Biochemist: The most distinctive residue of this site is an aspartate on a strand, which several binder side chains share. The target is a PA14 domain-containing protein from Hyphomicrobiales, and the binder is a nanobody.

Target sequence: MHRRHAIIALCTLLAAPLSAAAQTPIAGLKPADPQPTADKLAAGLAVNYHFDFTTNISKLNENGKTVGAPITHLEWDMGSGKVLTSDKDDGVQAHIFGFIRFPAPGTYVFEVNSNDGVRLEIGGKKIWEDGDVHADRLSPAIPVAVPSAGLYPIKILYFERKNTATLEVFWALPGGKRSSIPADAIVHLKR
Starting nanobody: EVQLQASGGGFVQPGGSLRLSCAASGSIYSVLQVGWFRQAPGKEREFVSAIRTGRSGRSYYADSVKGRFTISRDNSKNTVYLQMNSLRAEDTATYYCAPADISTLEAEGDYWGQGTQVTVSS

Predicted complex (target, then binder):
Amino acid sequence: MHRRHAIIALCTLLAAPLSAAAQTPIAGLKPADPQPTADKLAAGLAVNYHFDFTTNISKLNENGKTVGAPITHLEWDMGSGKVLTSDKDDGVQAHIFGFIRFPAPGTYVFEVNSNDGVRLEIGGKKIWEDGDVHADRLSPAIPVAVPSAGLYPIKILYFERKNTATLEVFWALPGGKRSSIPADAIVHLKR
Amino acid sequence: EVQLQASGGGFVQPGGSLRLSCAASGSIYSVLQVGWFRQAPGKEREFVSAIRTGRSGRSYYADSVKGRFTISRDNSKNTVYLQMNSLRAEDTATYYCAPADISTLEAEGDYWGQGTQVTVSS
Repeated sequence: MHRRHAIIALCTLLAAPLSAAAQTPIAGLKPADPQPTADKLAAGLAVNYHFDFTTNISKLNENGKTVGAPITHLEWDMGSGKVLTSDKDDGVQAHIFGFIRFPAPGTYVFEVNSNDGVRLEIGGKKIWEDGDVHADRLSPAIPVAVPSAGLYPIKILYFERKNTATLEVFWALPGGKRSSIPADAIVHLKR
Repeated sequence: EVQLQASGGGFVQPGGSLRLSCAASGSIYSVLQVGWFRQAPGKEREFVSAIRTGRSGRSYYADSVKGRFTISRDNSKNTVYLQMNSLRAEDTATYYCAPADISTLEAEGDYWGQGTQVTVSS
């Protein structure tokens, strides 16, 4: 009786650490070189829109000709309303780009929630892709090795087909807990 | 790891109201979504309501409580609230708060605390 419960509990506890530490950090991120100076930068990420329906991120038109207002935060729970800074409810393809500022080197942990499809790239590396049509879907925790403080290129490809739309990107600083990415961490070259 | 603690239960007559509190031991934002769950004697634990802690504050309700219960939050106090109106005998249960999975609304982790008793009787 007593030993069976202890054995079962111990086996369960031993299994939990393996699932928690399964991911090797994504490495090889390249910072912007040269680092953009503050006088060249504006707040938020730039965005170009293409207005048409797609069902997969691989078919997204990255060369959309409509320049949108900057993306000033990365927590967009949009319901069935307008998608991001566009004036459209449906059939939106977004190429979001600029720089993300890491305040320190170390292992950051990213999480991405999307509806519909998304691809996140930082420093030339794909961090996450969930590129088909789906409802709100949160990525696993994604460890990312940041070699130095400073600005790194960031690209977010995102599409919404119909109905509700969500795009949320969270990080945890090295040794920290999930938090918002602060507004001053995202910038773009003045257009 | 942030711990969530439910409080504010009590005895109330049918048609009455109670407000429950769920206090976090640290920043509530480190928990993406907070859920309320309840367990009545002889029944399995069931989902009641959930709220996102981030920018949107989107909320969810079980069908049995829609229109009667309202979930809210005060991130500056690291606290989530459940306002329970038009209470019925069937709402009698121990109420718990816990992190809730963003997709399934199921409670995450094994830590539940002691919960808070709500008893609705004439």

That aspartate is Asp77, counting straight along the chain, as we do for the nanobody too. What meets it?

Structural biologist: In the starting design, the binder's Arg52 and Arg58 form salt bridges with Asp77, and Ser56 hydrogen-bonds to it. Arg52 also pairs with the target's Glu168. Nearby, Arg55 reaches His73 and Glu75, while Tyr29 and Leu32 lie over a patch that includes Phe170. Both the structures and the binding effects we discuss are calculated; nobody has measured them.

Biochemist: Start in CDR1, with valine 31 to isoleucine.

Structural biologist: Predicted binding is essentially unchanged, so the starting design stays the current lead. Val31 only grazes the target's Arg178, and Ile31 makes no steady contact. With so little at stake, a slightly larger greasy side chain probably has little to alter.

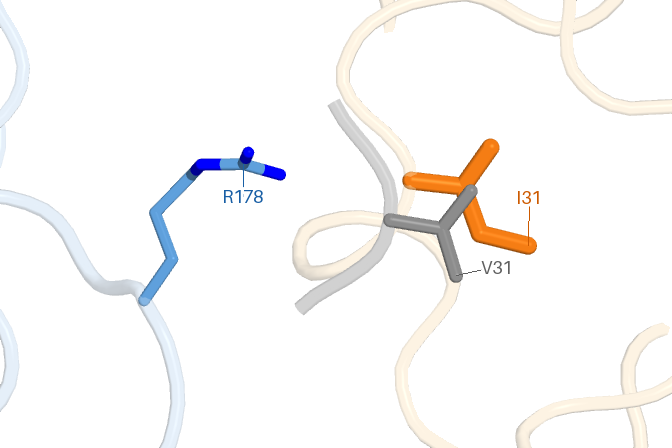
Valine 31 to isoleucine, with the old side chain in gray, the new one in orange and the target's Arg178 in blue. The close-ups each come from a single predicted structure, whose polar contacts are dashed; the text goes by what most predictions agree on, which may be fewer bonds.

Biochemist: Now CDR2, at the aspartate itself: arginine 52 to lysine.

Structural biologist: This design is predicted to bind better and becomes the current lead. Arg52 bridges Asp77 and Glu168; Lys52 keeps both partners and adds the target's Asp136. The likely reason is that lysine preserves the positive charge while engaging one more acid.

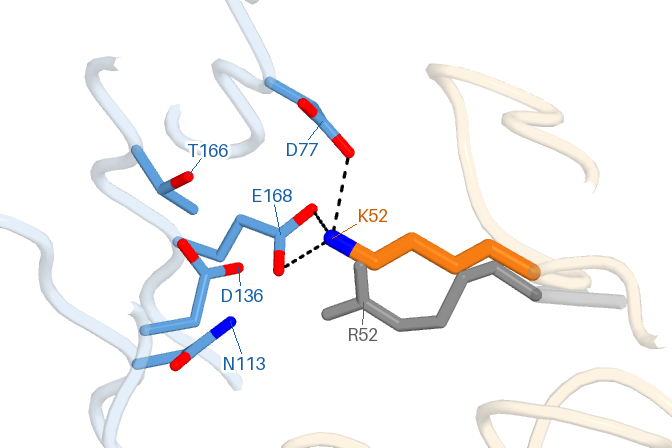
Arginine 52 to lysine, shown with the target's Asp77, Asn113, Asp136, Thr166 and Glu168.

Biochemist: With Lys52 in place, what does valine 31 to isoleucine do?

Structural biologist: It ranks level with the current lead, which stays as it is. Both side chains make only a marginal contact with Arg178, so the new background doesn't make this position matter more.

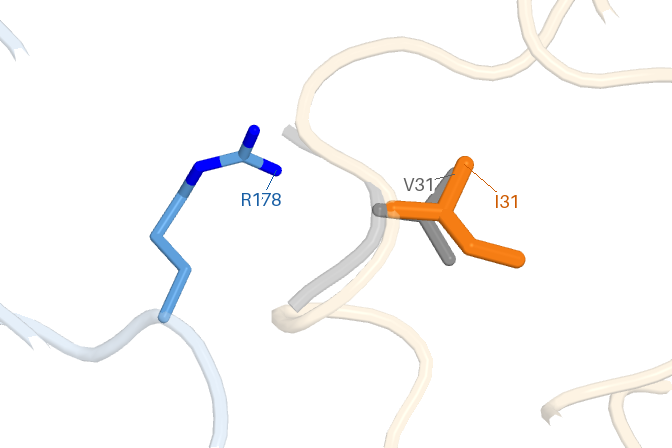
Valine 31 to isoleucine in the Lys52 background, shown with the target's Arg178.

Biochemist: Next is arginine 55 to tyrosine, also in CDR2.

Structural biologist: It ranks far lower and is not kept. Arg55 hydrogen-bonds to His73, lies against His73 and Glu75, and uses its backbone to hydrogen-bond to Glu75. With Tyr55, the model finds no placement it trusts. Tyrosine is large but uncharged, so losing the positive charge beside Glu75 is a plausible cause.

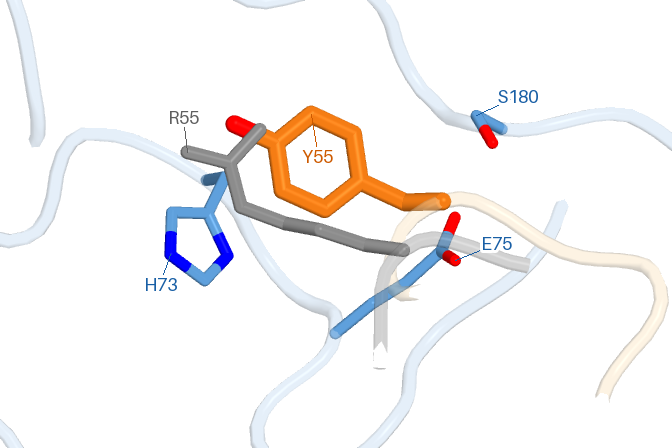
Arginine 55 to tyrosine, shown with the target's His73, Glu75 and Ser180.

Biochemist: And serine 56 to glutamate, one residue along?

Structural biologist: Predicted binding is far weaker, and the current lead stands. Ser56 is a small, neutral residue resting against Asp77. Glutamate brings a negative charge towards an aspartate, and repulsion probably explains why no reliable pose emerges.

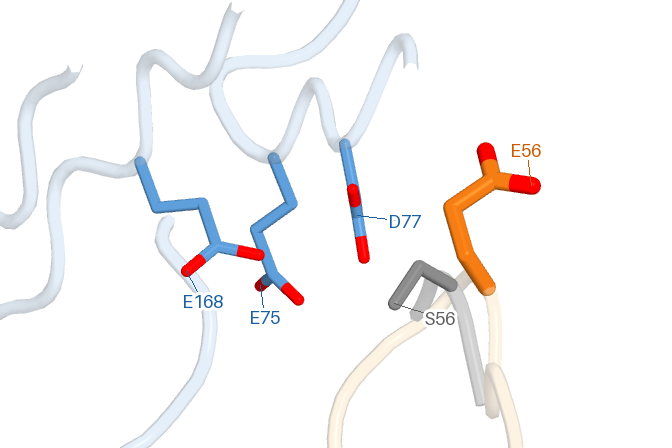
Serine 56 to glutamate, shown with the target's Asp77, Glu75 and Glu168.

Biochemist: Back to position 55, this time arginine 55 to serine.

Structural biologist: This is expected to be a much weaker binder, so Arg55 stays. The contacts at stake are again those with His73 and Glu75, and the complex is not confidently placed. Serine is short and uncharged. Since tyrosine fails here too, bulk alone doesn't seem to be what the position needs.

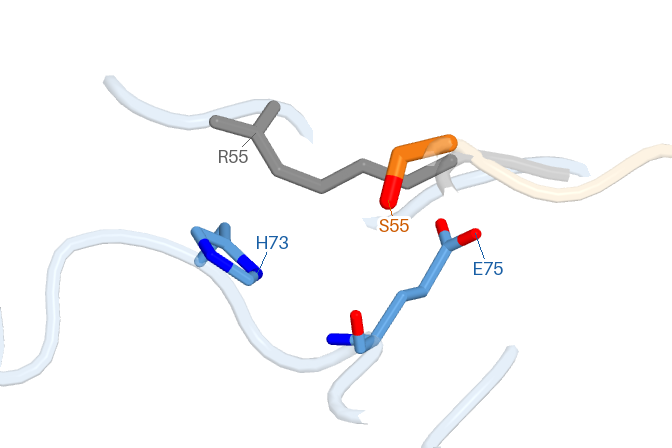
Arginine 55 to serine, laid onto the earlier design's pose, with the target's His73 and Glu75.

Biochemist: Over to CDR3: isoleucine 102 to valine.

Structural biologist: There is no real change in rank, and the current lead is kept. Ile102 sits against the target's Leu138, and so does Val102. Both are greasy and similar in size, which fits the even result.

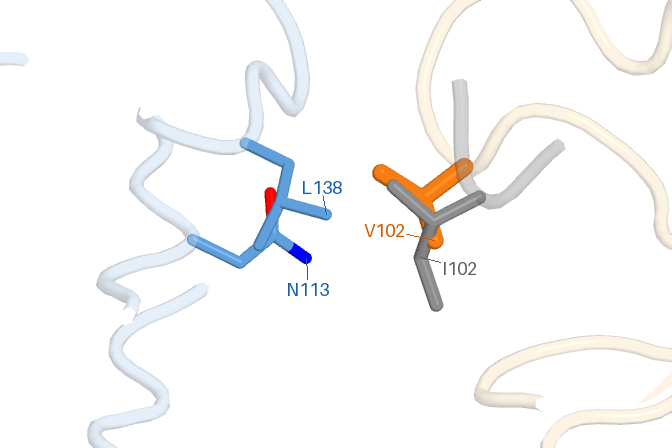
Isoleucine 102 to valine, shown with the target's Asn113 and Leu138.

Biochemist: Now a combination: tyrosine 29 to valine, glycine 54 to isoleucine, arginine 55 to leucine and serine 103 to threonine.

Structural biologist: Together they rank far lower, and none is carried forward. In the current lead, Tyr29 hydrogen-bonds to Glu75 and Ser180, Gly54 makes a slight contact with Glu75, Arg55 holds His73 and Glu75, and Ser103 hydrogen-bonds to the backbone of Asp136. The new complex has no dependable pose. Losing Arg55's charge may contribute, but the four effects cannot be separated.

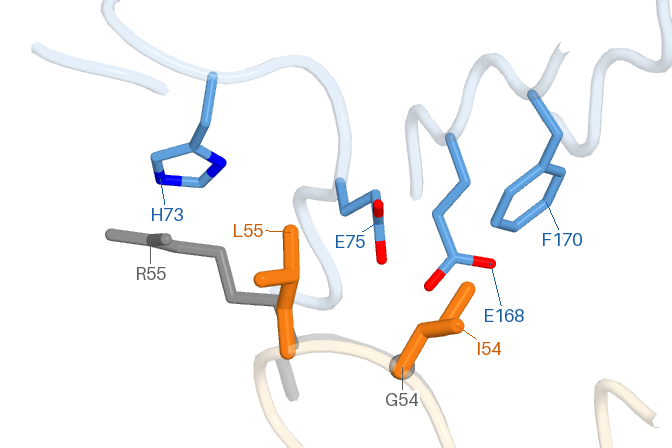
Arginine 55 to leucine and glycine 54 to isoleucine, laid onto the earlier design's pose, with the target's His73, Glu75, Glu168 and Phe170.

Biochemist: Another set: valine 31 to isoleucine, glutamine 33 to isoleucine, isoleucine 102 to valine and glutamate 108 to leucine.

Structural biologist: This design is predicted to bind better, and all four replacements enter the current lead. The contacts don't explain why. Positions 33 and 108 have no steady target contact before or after, positions 31 and 102 keep what they had, and Arg58 even loses a hydrogen bond to Asp77's backbone. The changes at 31 and 102 were each neutral alone, so the gain may involve 33, 108 or the combination.

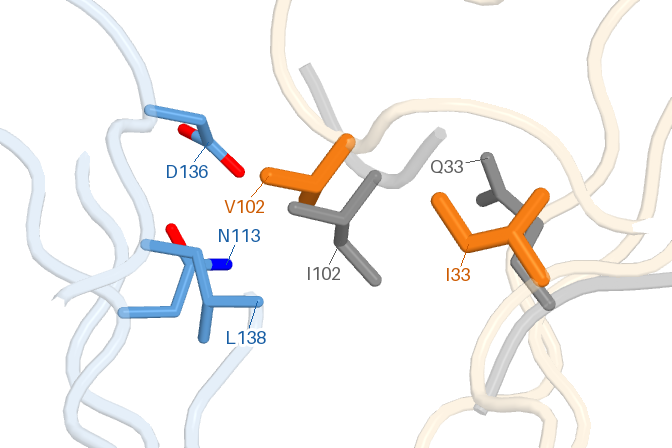
Isoleucine 102 to valine and glutamine 33 to isoleucine, shown with the target's Asn113, Asp136 and Leu138.

Biochemist: On that lead, take serine 30 to aspartate, leucine 32 to tryptophan, arginine 55 to tyrosine and arginine 58 to histidine.

Structural biologist: Predicted binding is far weaker, and the set is dropped. Ser30 lies by Lys177 and its backbone hydrogen-bonds to Arg178; Leu32 covers Leu138, Phe170 and Arg178; Arg55 holds His73 and Glu75; Arg58 forms a salt bridge with Asp77. No trusted pose remains. Arginine 55 to tyrosine was already harmful alone, in an earlier lead, so the other three can't be judged from this.

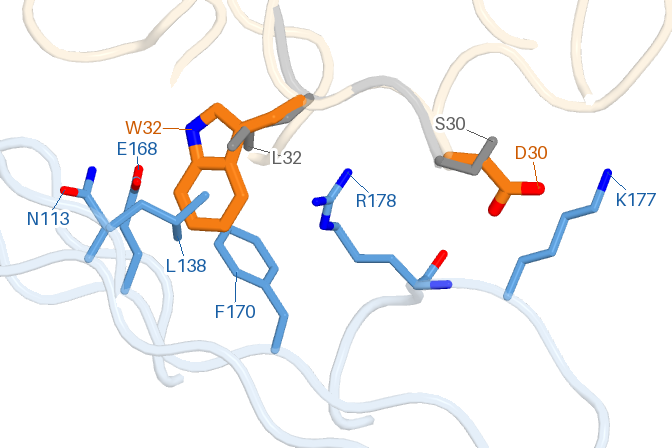
Leucine 32 to tryptophan and serine 30 to aspartate, laid onto the earlier design's pose, with the target's Asn113, Leu138, Glu168, Phe170, Lys177 and Arg178.

Biochemist: What about lysine 52 to tyrosine?

Structural biologist: It ranks far lower, and Lys52 is retained. Lys52 forms salt bridges with Asp77, Asp136 and Glu168. Tyrosine has no positive charge to offer these acids, which probably accounts for the lack of a convincing pose.

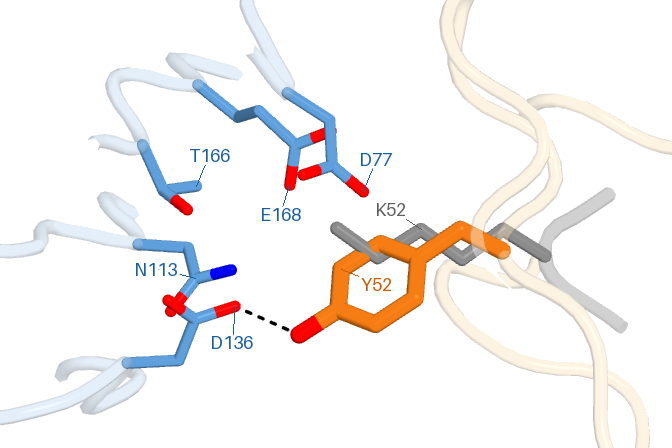
Lysine 52 to tyrosine, shown with the target's Asp77, Asn113, Asp136, Thr166 and Glu168.

Biochemist: Then tyrosine 29 to phenylalanine, which removes only a hydroxyl.

Structural biologist: Predicted binding holds steady, and the current lead keeps Tyr29. Tyr29 hydrogen-bonds to Glu75 and to Ser180's backbone. Phe29 loses both bonds but still lies against Phe170, Arg178, Ser179 and Ser180. The retained aromatic ring may be what compensates.

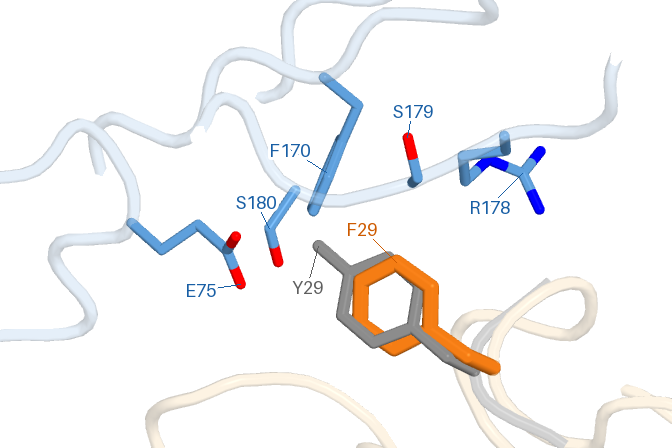
Tyrosine 29 to phenylalanine, shown with the target's Glu75, Phe170, Arg178, Ser179 and Ser180.

Biochemist: Next, tyrosine 29 to histidine, leucine 32 to isoleucine, arginine 55 to lysine and serine 103 to lysine, together.

Structural biologist: The combination is expected to be a far weaker binder and is set aside. It alters the contacts of Tyr29 and Leu32 around Phe170, Arg55's hold on His73 and Glu75, and Ser103's hydrogen bond to Asp136's backbone. The model gives no credible pose, so it can't say which replacement is to blame.

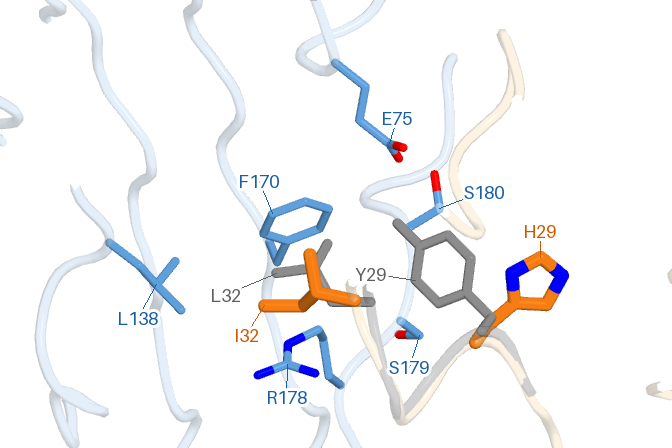
Tyrosine 29 to histidine and leucine 32 to isoleucine, laid onto the earlier design's pose, with the target's Glu75, Leu138, Phe170, Arg178, Ser179 and Ser180.

Biochemist: Take one of those by itself: leucine 32 to isoleucine.

Structural biologist: Alone, it ranks higher and becomes part of the current lead. Ile32 touches the same Leu138, Phe170 and Arg178 as Leu32 did. Elsewhere, Val102 gains contact with Asn113 while Ser30 loses its contact with Lys177. Those small shifts don't clearly explain the improvement.

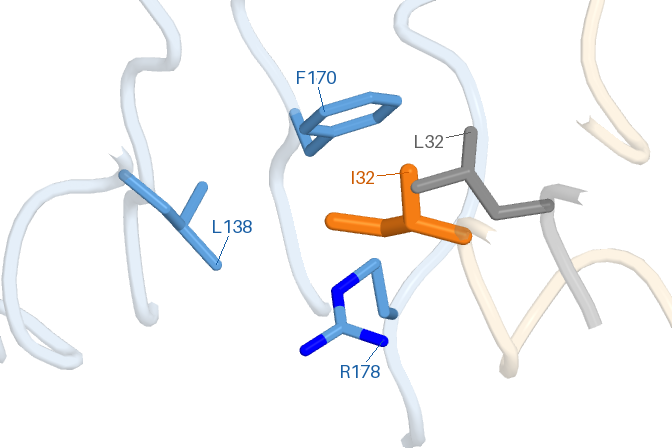
Leucine 32 to isoleucine, shown with the target's Leu138, Phe170 and Arg178.

Biochemist: And tyrosine 29 to phenylalanine, isoleucine 32 to arginine, glycine 54 to methionine and aspartate 110 to serine?

Structural biologist: That design ranks far lower, so the current lead is unchanged. Tyr29 and Ile32 cover the patch around Phe170 and Arg178, while Gly54 and Asp110 make only slight contacts, with Glu75 and Arg4. No firm pose survives. Placing Arg32 near the target's Arg178 could cause charge repulsion, but the set doesn't isolate it.

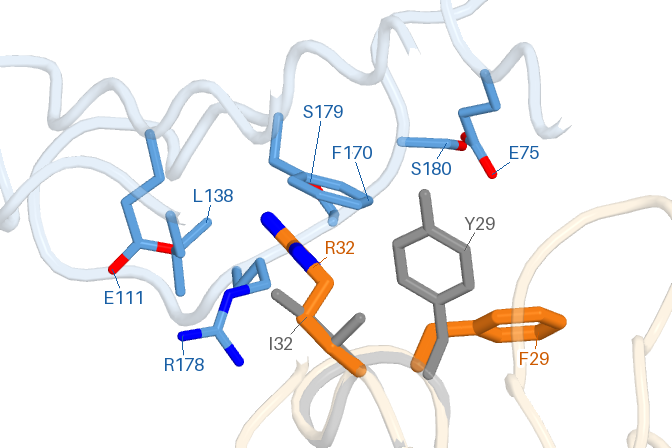
Isoleucine 32 to arginine and tyrosine 29 to phenylalanine, laid onto the earlier design's pose, with the target's Glu75, Glu111, Leu138, Phe170, Arg178, Ser179 and Ser180.

Biochemist: So which design is the overall best?

Structural biologist: It is the lead with Ile31, Ile32, Ile33, Lys52, Val102 and Leu108, predicted to bind far better than the start.

Final nanobody: EVQLQASGGGFVQPGGSLRLSCAASGSIYSIIIVGWFRQAPGKEREFVSAIKTGRSGRSYYADSVKGRFTISRDNSKNTVYLQMNSLRAEDTATYYCAPADVSTLEALGDYWGQGTQVTVSS

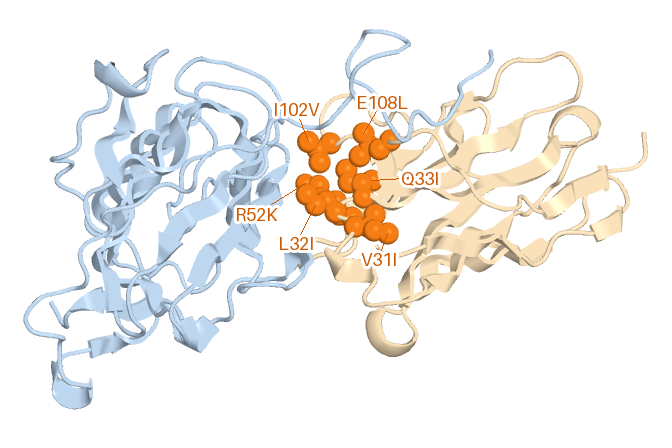
The whole final complex, with the target in pale blue, the binder in pale orange and the side chains that differ from the start as orange spheres.

Biochemist: What does this target want from a binder?

Structural biologist: The predictions favor positive charge facing its acidic strands. At 52, lysine ranks above arginine, and tyrosine fails; the final model shows Lys52 bridging Asp77 and Glu168, without the Asp136 contact seen earlier. Position 55 favors arginine: tyrosine and serine each fail alone, while leucine and lysine appear only in failed combinations. Arg58 also pairs with Asp77, though its replacement was never tested alone. Between them, position 56 favors small, neutral serine over glutamate.

Around Phe170 and Leu138, the predictions favor greasy or aromatic side chains. Position 29 accepts tyrosine or phenylalanine, position 32 favors isoleucine over leucine, and position 102 takes isoleucine or valine. Tryptophan or arginine at 32 looks risky, but neither was isolated. Ser103 is worth keeping for its hydrogen bond to Asp136's backbone, with the same caution. Above all, avoid adding negative charge beside Asp77 or giving up the positive charge at 52 and 55.